# Designing a minibinder against a PaaI family thioesterase

The target is a PaaI family thioesterase from Limisphaerales bacterium.

Target sequence: MKTLPWTRSCFVCGEQNPIGLNLRFWVEDGPDGQQMVSTNVKFKPEHVGFVSWVHGGLIATVLDETMFWSAAVTLKNLVACAQLEVRFFKPILPNVDIQVSAVVQTQYKNRLAIAEATAVAHNGEILAKATGKYIPIPPGQKAKFHTDLVGILPWTL

Starting binder: SRYLSPGGVEEELRRQMQRYVMPEIAERALEQLRSSAEIRRIALELLEEIPRRHPGNAAARHAVHHVLKRAADEGSSPEEVAEGLANVLRTAR

A model of the two together, with the target as the first chain:
Amino acid sequence: MKTLPWTRSCFVCGEQNPIGLNLRFWVEDGPDGQQMVSTNVKFKPEHVGFVSWVHGGLIATVLDETMFWSAAVTLKNLVACAQLEVRFFKPILPNVDIQVSAVVQTQYKNRLAIAEATAVAHNGEILAKATGKYIPIPPGQKAKFHTDLVGILPWTL
Amino acid sequence: SRYLSPGGVEEELRRQMQRYVMPEIAERALEQLRSSAEIRRIALELLEEIPRRHPGNAAARHAVHHVLKRAADEGSSPEEVAEGLANVLRTAR
């Protein structure tokens, strides 16, 4: 199990974002050799949308970042989300630990990853799932990302 | 369907768990179940039923992984493991 880098400014993982979630992600090999990216999140009462329920957009944001890292490690490149689809099964409440994990379902060379992610309560209940399509960022955008990066991208070692 | 001795149930549980977690994690999760032969049989039935009921379901796969890894890392009771697997089966779609 290996901790992935993070950034300074990102809403999800940024260490210097004063309203961000400050999440950390890790990657591990599964028994079938598939790489799984995971994070844990406990939302705060300030993260609600509809009364007493965590805003669905925030849940989608964490699913997206988890899939982003899964796609990035798989394609060995920085990526951007081209498509995101989320299904919500059960309300997520603040102050509850949620595990979010993602894998790449399908890879087309180094140009496209189709990822899937799942949010699960500690008691095994499946709360939400997502799929997404991730493509390499334009070459001209990499320098700005690297200046914001904290740590080392695993595929550059 | 086949009848399994207590040792056979344990070996089959280990094999089924290794579909979702690495062998060392599977062994630690299995250790949490050794205090209850009844729960070991229930857990095995659930682990066999989930992929049968939900073939190819990635969400169910992720959820089983998390239940087993939590048991291995945090020391879930046998009842908590069985409840977790039952919740995966109930909520998978």
């Amino acid at each position: 199990m290996k901790t992935l880098p993070w950034t300074r400014s990102c809403f999800v993982c940024g260490e210097q974002n004063p309203i961000g979630l400050n999440l950390r992600f890790w990657v591990e090999d599964g028994p079938d050799g598939q790489q799984m990216v995971s994070t844990n999140v406990k939302f705060k009462p300030e993260h609600v949308g509809f009364v007493s329920w965590v805003h669905g957009g925030l849940i989608a944001t964490v699913l997206d970042e988890t899939m982003f890292w899964s796609a990035a490690v798989t394609l060995k490149n920085l990526v951007a989300c081209a498509q995101l689809e989320v299904r919500f099964f059960k309300p997520i409440l603040p102050n509850v630990d949620i595990q979010v994990s993602a894998v790449v379902q399908t890879q087309y060379k180094n140009r496209l990853a189709i990822a899937e992610a799942t949010a699960v309560a500690h008691n095994g209940e499946i709360l939400a799932k997502a799929t997404g399509k991730y493509i390499p960022i334009p070459p001209g955008q990499k320098a700005k990302f690297h200046t914001d990066l904290v740590g080392i991208l695993p595929w550059t070692l | 369907s086949r009848y399994l001795s207590p040792g056979g149930v344990e070996e089959e549980l280990r094999r089924q768990m290794q579909r979702y977690v690495m062998p060392e994690i599977a062994e630690r999760a299995l250790e949490q179940l050794r205090s209850s032969a009844e729960i070991r049989r229930i857990a095995l039935e659930l682990l066999e039923e989930i992929p049968r009921r939900h073939p190819g379901n990635a969400a169910a796969r992720h959820a089983v992984h998390h239940v087993l890894k939590r048991a291995a890392d945090e020391g879930s009771s046998p009842e908590e493991v069985a409840e977790g697997l039952a919740n995966v089966l109930r909520t998978a779609r």

All the structures and binding effects here are computed, not measured, and may be mistaken.

## 1. p.Ala63Leu

We begin in the binder's fourth helix, where Ala63 sits against the target's Val120 and Ile126. With leucine in its place, the design ranks far worse. No reliable binding pose emerges, so we have no new contacts to inspect. Probably a methyl group already fills this space, and a bigger side chain holds the helix off the target.

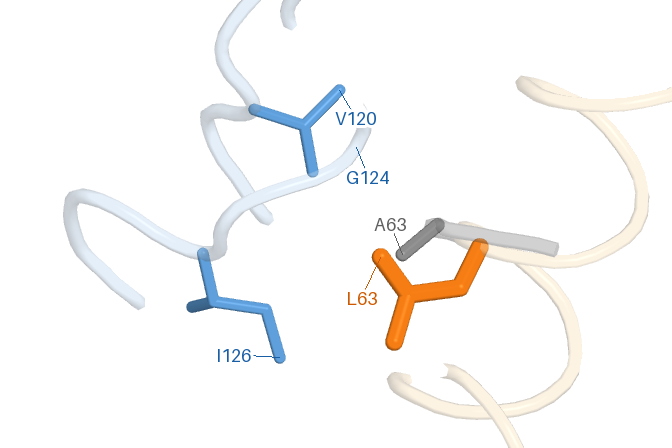
Binder mutation p.Ala63Leu beside target Val120, Gly124 and Ile126, with the old side chain gray, the new one orange and target residues blue. Throughout, dashed lines are the polar contacts of just the one model drawn; a bond that most other predictions lack is treated as absent in the text.

## 2. p.Ala92Leu

Ala92, in the binder's closing loop, only grazes target Ile126. Changing it to leucine weakens predicted binding. The leucine does rest on Ile126, but binder Val88 leaves target Gly124, and binder His62 trades its packing on target Met36 for Ser101. The added bulk may disturb how the neighboring helices sit.

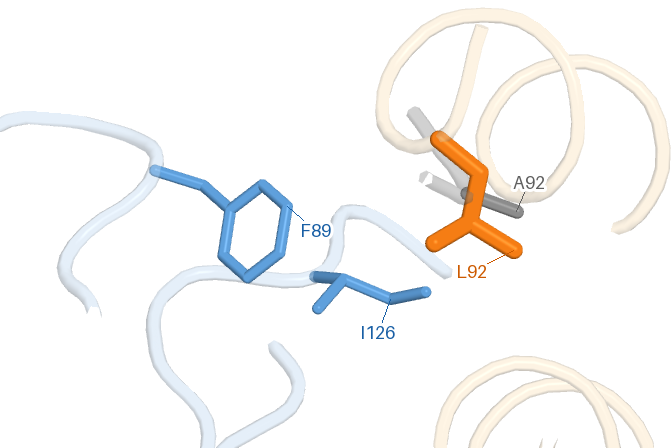
Binder mutation p.Ala92Leu with target Phe89 and Ile126.

## 3. p.His66Tyr

Back in the fourth helix, binder His66 lies on the target's Gln99 and Val120. Tyrosine here gives a predicted gain, and this design becomes the baseline. It keeps those contacts and reaches target His122, so the larger ring likely covers more of this surface. Elsewhere, binder Thr91 now packs against target Ile126, and binder His62 shifts its packing from target Met36 to Ser101.

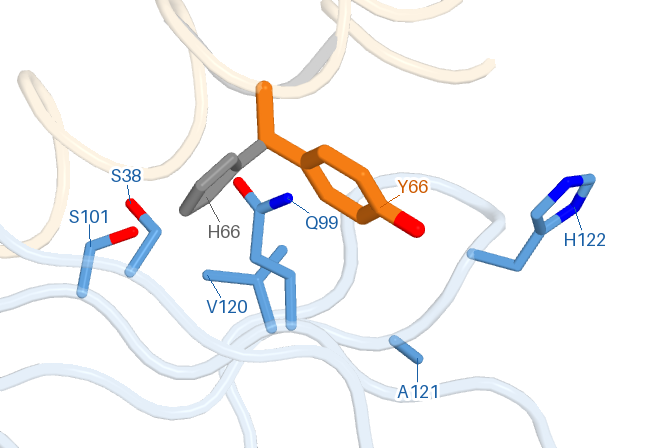
Binder mutation p.His66Tyr with target Ser38, Gln99, Ser101, Val120, Ala121 and His122.

## 4. p.Arg93Glu

The binder's last residue, Arg93, touches target Phe89, makes a backbone hydrogen bond to target Lys129, and sits near the like charge of target Arg87. We reverse its charge with glutamate, and the ranking hardly moves, so arginine stays. Glu93 still touches Phe89 and forms salt bridges with Arg87 and Lys129. That looks attractive, but at a chain end, mobility and competing water may leave such pairs worth little.

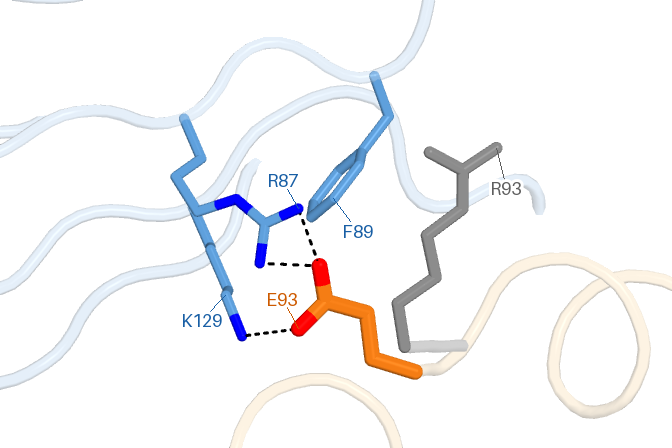
Binder mutation p.Arg93Glu with target Arg87, Phe89 and Lys129.

## 5. p.Tyr66Ile

Now isoleucine replaces binder Tyr66, which spans the target's Gln99, Val120 and His122. The result is a predicted loss. Ile66 holds Gln99 and Val120 but falls short of His122, and a new salt bridge between binder Lys69 and target Glu28 does not make up the difference. This suggests that the position needs reach or a broad ring, beyond simply being hydrophobic.

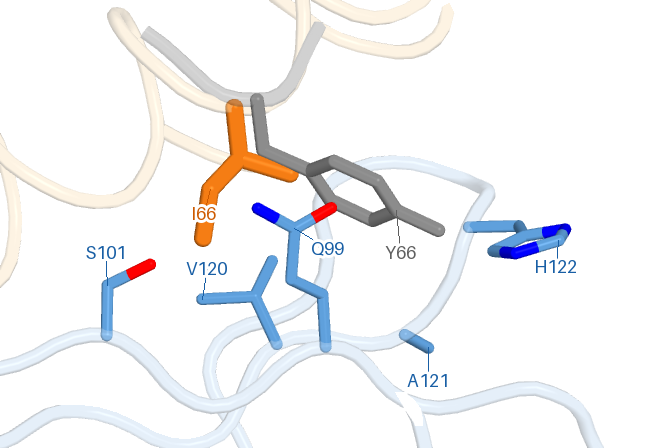
Binder mutation p.Tyr66Ile with target Gln99, Ser101, Val120, Ala121 and His122.

## 6. p.Val88Pro

In the binder's fifth helix, Val88 rests against target Gly124. Put proline there, and predicted binding is much weaker, with no dependable pose for the complex. Proline lacks the backbone amide hydrogen that a helix uses for hydrogen bonding, so it probably distorts this stretch where it meets the target.

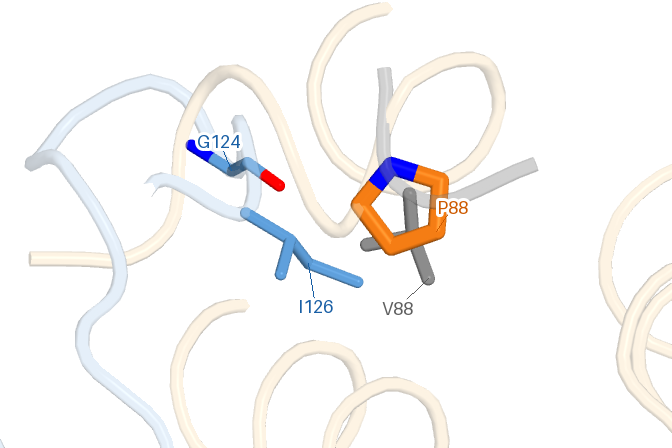
Binder mutation p.Val88Pro, overlaid on the earlier design's pose, with target Gly124 and Ile126.

## 7. p.His62Met

Binder His62, in the fourth helix, contacts the target's Ser101, Ala102, Ala117 and Thr118, and hydrogen-bonds to Thr118. With methionine, the design ranks better and takes over as the baseline, carrying Tyr66 along. The hydrogen bond is gone, but Met62 keeps the packing and adds target Met36 and Val103. A flexible, nonpolar chain seems to fit these strands better than a rigid, polar ring. Nearby, binder Ala59 moves from target Thr118 and Ile126 to Lys129.

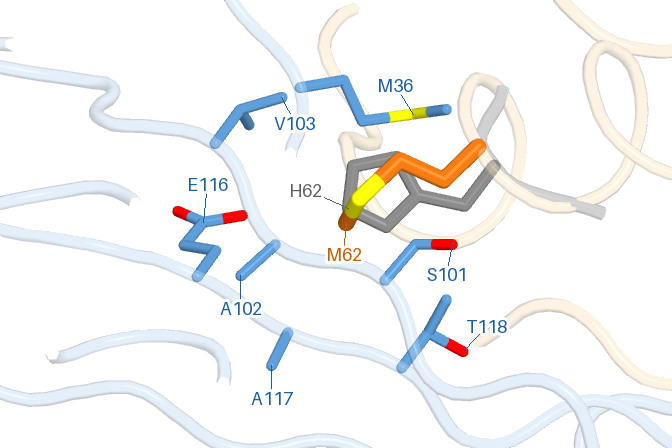
Binder mutation p.His62Met with target Met36, Ser101, Ala102, Val103, Glu116, Ala117 and Thr118.

## 8. p.Tyr20Phe

Over in the binder's first helix, Tyr20 just brushes target Pro31. Removing its hydroxyl leaves predicted binding essentially unchanged, and we keep tyrosine. Phenylalanine makes the same glancing contact, so the hydroxyl apparently adds little here.

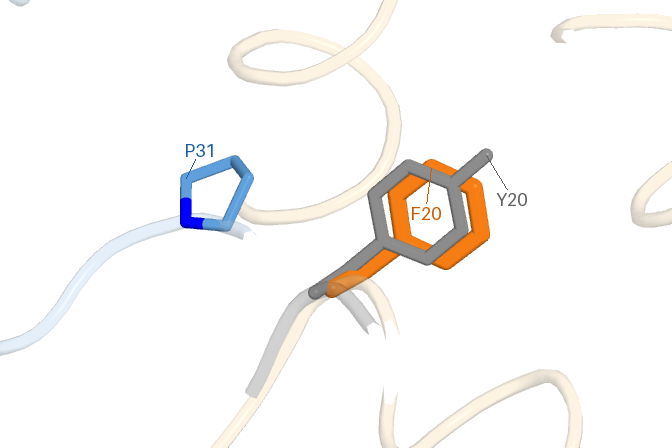
Binder mutation p.Tyr20Phe with target Pro31.

## 9. p.Thr91Ser

Binder Thr91, in the fifth helix, lies against target Glu125 and Ile126 and hydrogen-bonds to the Ile126 backbone. Serine ranks about level with it, so the baseline stands. Ser91 preserves both the packing and the hydrogen bond, although binder Arg90 loses its salt bridge to target Glu125. Threonine's methyl group appears dispensable, and so, perhaps, is that bridge.

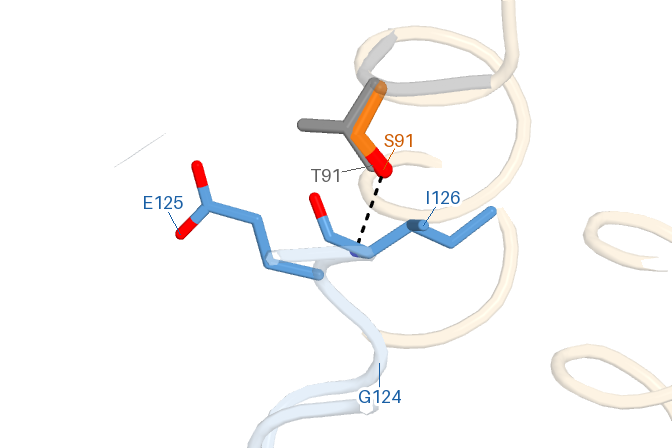
Binder mutation p.Thr91Ser with target Gly124, Glu125 and Ile126.

## 10. p.Glu74His

Glu74, in the binder's fourth helix, makes only faint contact with target His122. Histidine brings neither a predicted gain nor a loss and is not retained. It finds no consistent partner on the target, which suggests there was little at stake at this position.

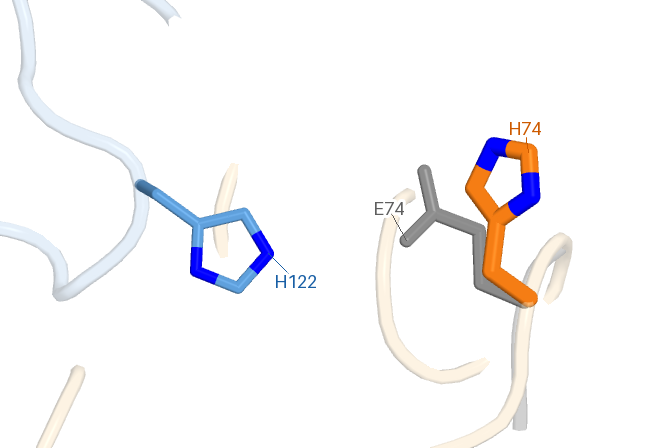
Binder mutation p.Glu74His with target His122.

## 11. p.Arg19His

We return to the first helix, where binder Arg19 skims target Pro31. On changing it to histidine, we get much the same ranking and keep the baseline. His19 forms a hydrogen bond with target Asp32, backbone to backbone. That bond does not use the new side chain and seems to contribute little.

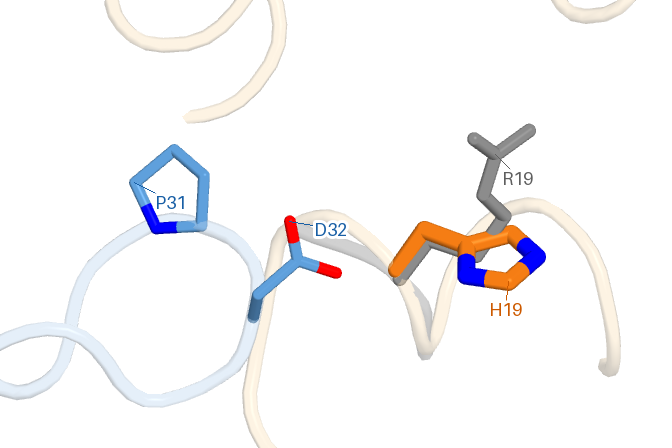
Binder mutation p.Arg19His with target Pro31 and Asp32.

## 12. p.Val88Ile

Next, binder Val88, which leans on target Gly124, grows by one carbon to isoleucine. Predicted binding holds steady, and valine remains. Ile88 meets the same glycine and finds no other partner. Unlike proline, it keeps a normal helical backbone, which is probably why it is tolerated.

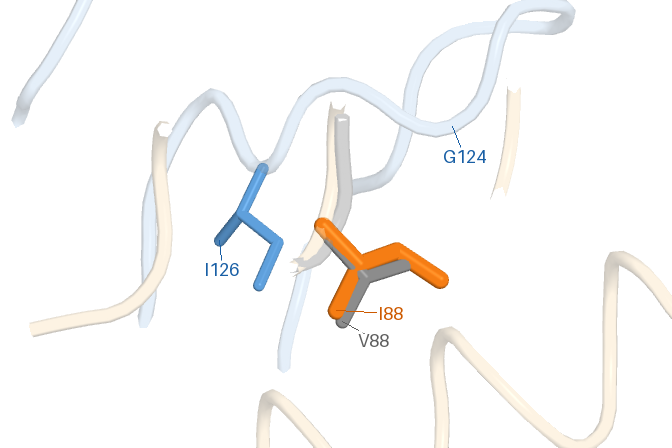
Binder mutation p.Val88Ile with target Gly124 and Ile126.

## 13. p.Met22Thr

Met22, in a binder loop, lies against target Pro31. Shortening it to threonine makes no real difference to the ranking, so methionine stays. Thr22 gives up Pro31 and only grazes target Asp29. If that packing can go without a predicted cost, this target loop probably provides little of the hold.

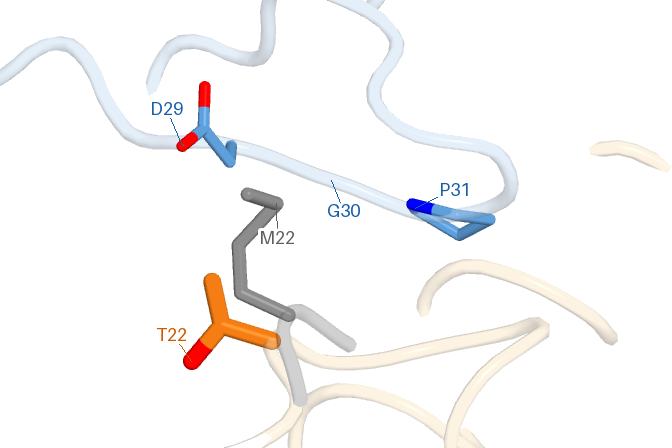
Binder mutation p.Met22Thr with target Asp29, Gly30 and Pro31.

## 14. p.Thr91Ile

Here isoleucine replaces binder Thr91, with its packing on target Glu125 and Ile126 and its hydrogen bond to the Ile126 backbone. We see a large predicted loss. Ile91 retains only the packing on Ile126. Binder Asn87 and Val88 both come away from target Gly124, and binder Arg90 loses its bridge to Glu125.

Compare this with serine, which lost the same bridge without harm. The likely problem is exchanging a hydroxyl for a bulkier nonpolar group, which removes the hydrogen bond and may unseat the helix.

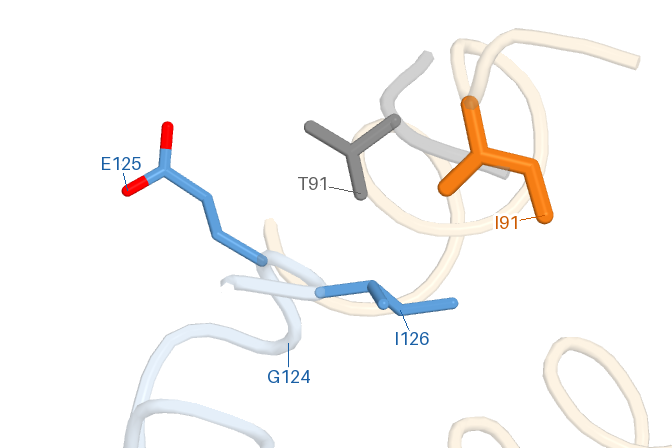
Binder mutation p.Thr91Ile with target Gly124, Glu125 and Ile126.

## 15. p.Tyr66Phe

This mutation takes the hydroxyl off binder Tyr66, whose side chain covers target Gln99, Val120 and His122. The two designs rank about equally, and we keep tyrosine. Phe66 holds the same partners, though binder Lys69 slips off target Glu28. Alongside histidine and isoleucine, this points to the six-membered aromatic ring, with its reach to His122, as the useful feature.

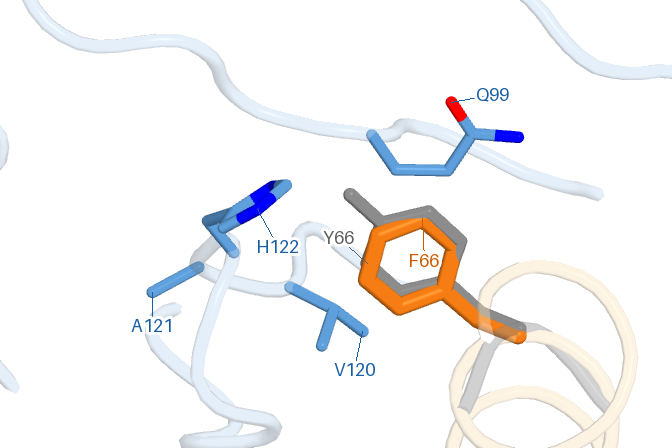
Binder mutation p.Tyr66Phe with target Gln99, Val120, Ala121 and His122.

## 16. p.Arg19Phe

Binder Arg19, lightly touching target Pro31, now becomes phenylalanine. Predicted binding is about as before, and the mutation is not carried forward. Like histidine, Phe19 makes a backbone-to-backbone hydrogen bond with target Asp32. Such different side chains giving similar results suggests that the target scarcely senses this one.

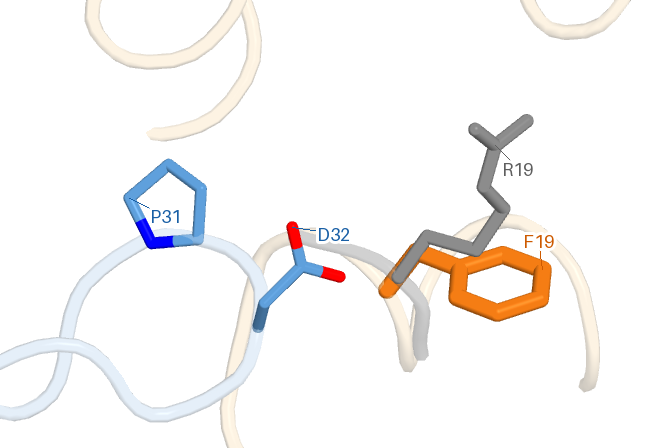
Binder mutation p.Arg19Phe with target Pro31 and Asp32.

## 17. p.Ala59Leu

Ala59, in the binder's fourth helix, contacts target Lys129 in the baseline. With leucine, the design ranks worse. Leu59 keeps Lys129 and adds target Thr118, but hydrogen bonds disappear elsewhere: binder Arg70 loses its bond to the target's His122 backbone, and binder Arg93 its backbone bond to Lys129. The larger side chain may nudge the binder out of position.

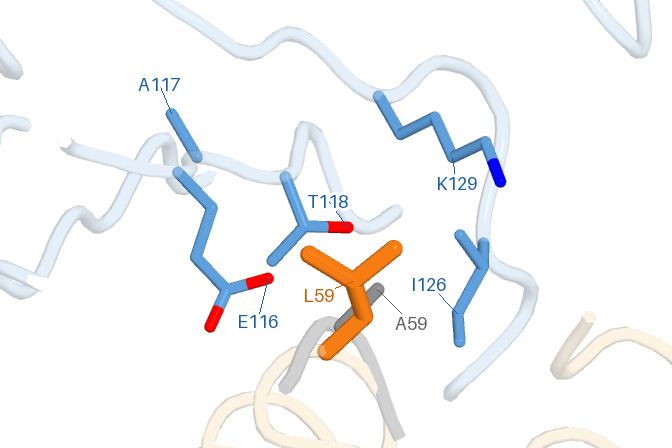
Binder mutation p.Ala59Leu with target Glu116, Ala117, Thr118, Ile126 and Lys129.

## The best design overall

The best is design 7, which combines p.His66Tyr and p.His62Met. It ranks far better than the starting binder, and its interface is predicted with confidence.

Final binder: SRYLSPGGVEEELRRQMQRYVMPEIAERALEQLRSSAEIRRIALELLEEIPRRHPGNAAARMAVHYVLKRAADEGSSPEEVAEGLANVLRTAR

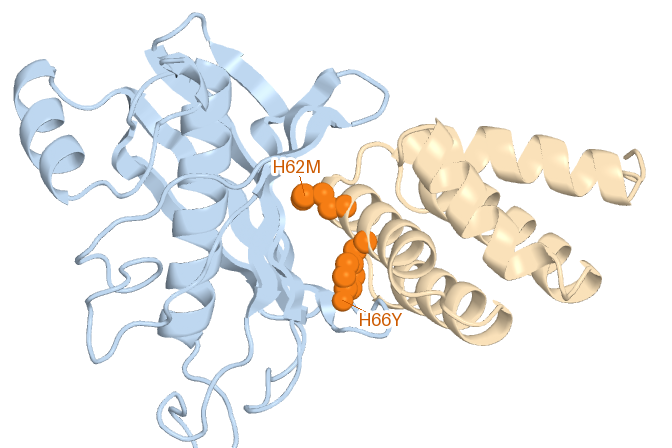
The whole final complex, with the target pale blue, the binder pale orange and the side chains changed from the start, Met62 and Tyr66, as orange spheres.

## What this target wants from a binder

The predictions favor a helix laid closely on the target's strands, here the binder's fourth. At binder position 62, they prefer flexible, nonpolar methionine, which spreads over target Met36, Ser101 to Val103, Ala117 and Thr118. At 66, they prefer tyrosine or phenylalanine, bridging target Gln99, Val120 and His122. Binder positions 59 and 63 do better as alanine, especially 63, which faces target Val120 and Ile126.

The binder's fifth helix follows the target loop from Asn123 to Ile126. Here the predictions favor a small hydroxyl side chain at binder position 91, threonine or serine, to hydrogen-bond with the target's Ile126 backbone. Either valine or isoleucine serves at binder position 88, against target Gly124.

They argue against leucine at binder positions 59, 63 and 92, proline at 88, and isoleucine at 66 or 91. The mutations tried at binder positions 19, 20, 22, 74 and 93 make little predicted difference, even when they add salt bridges. Overall, the predictions favor fuller packing at 62 and 66, with small side chains where the helices appear to sit tight against the target.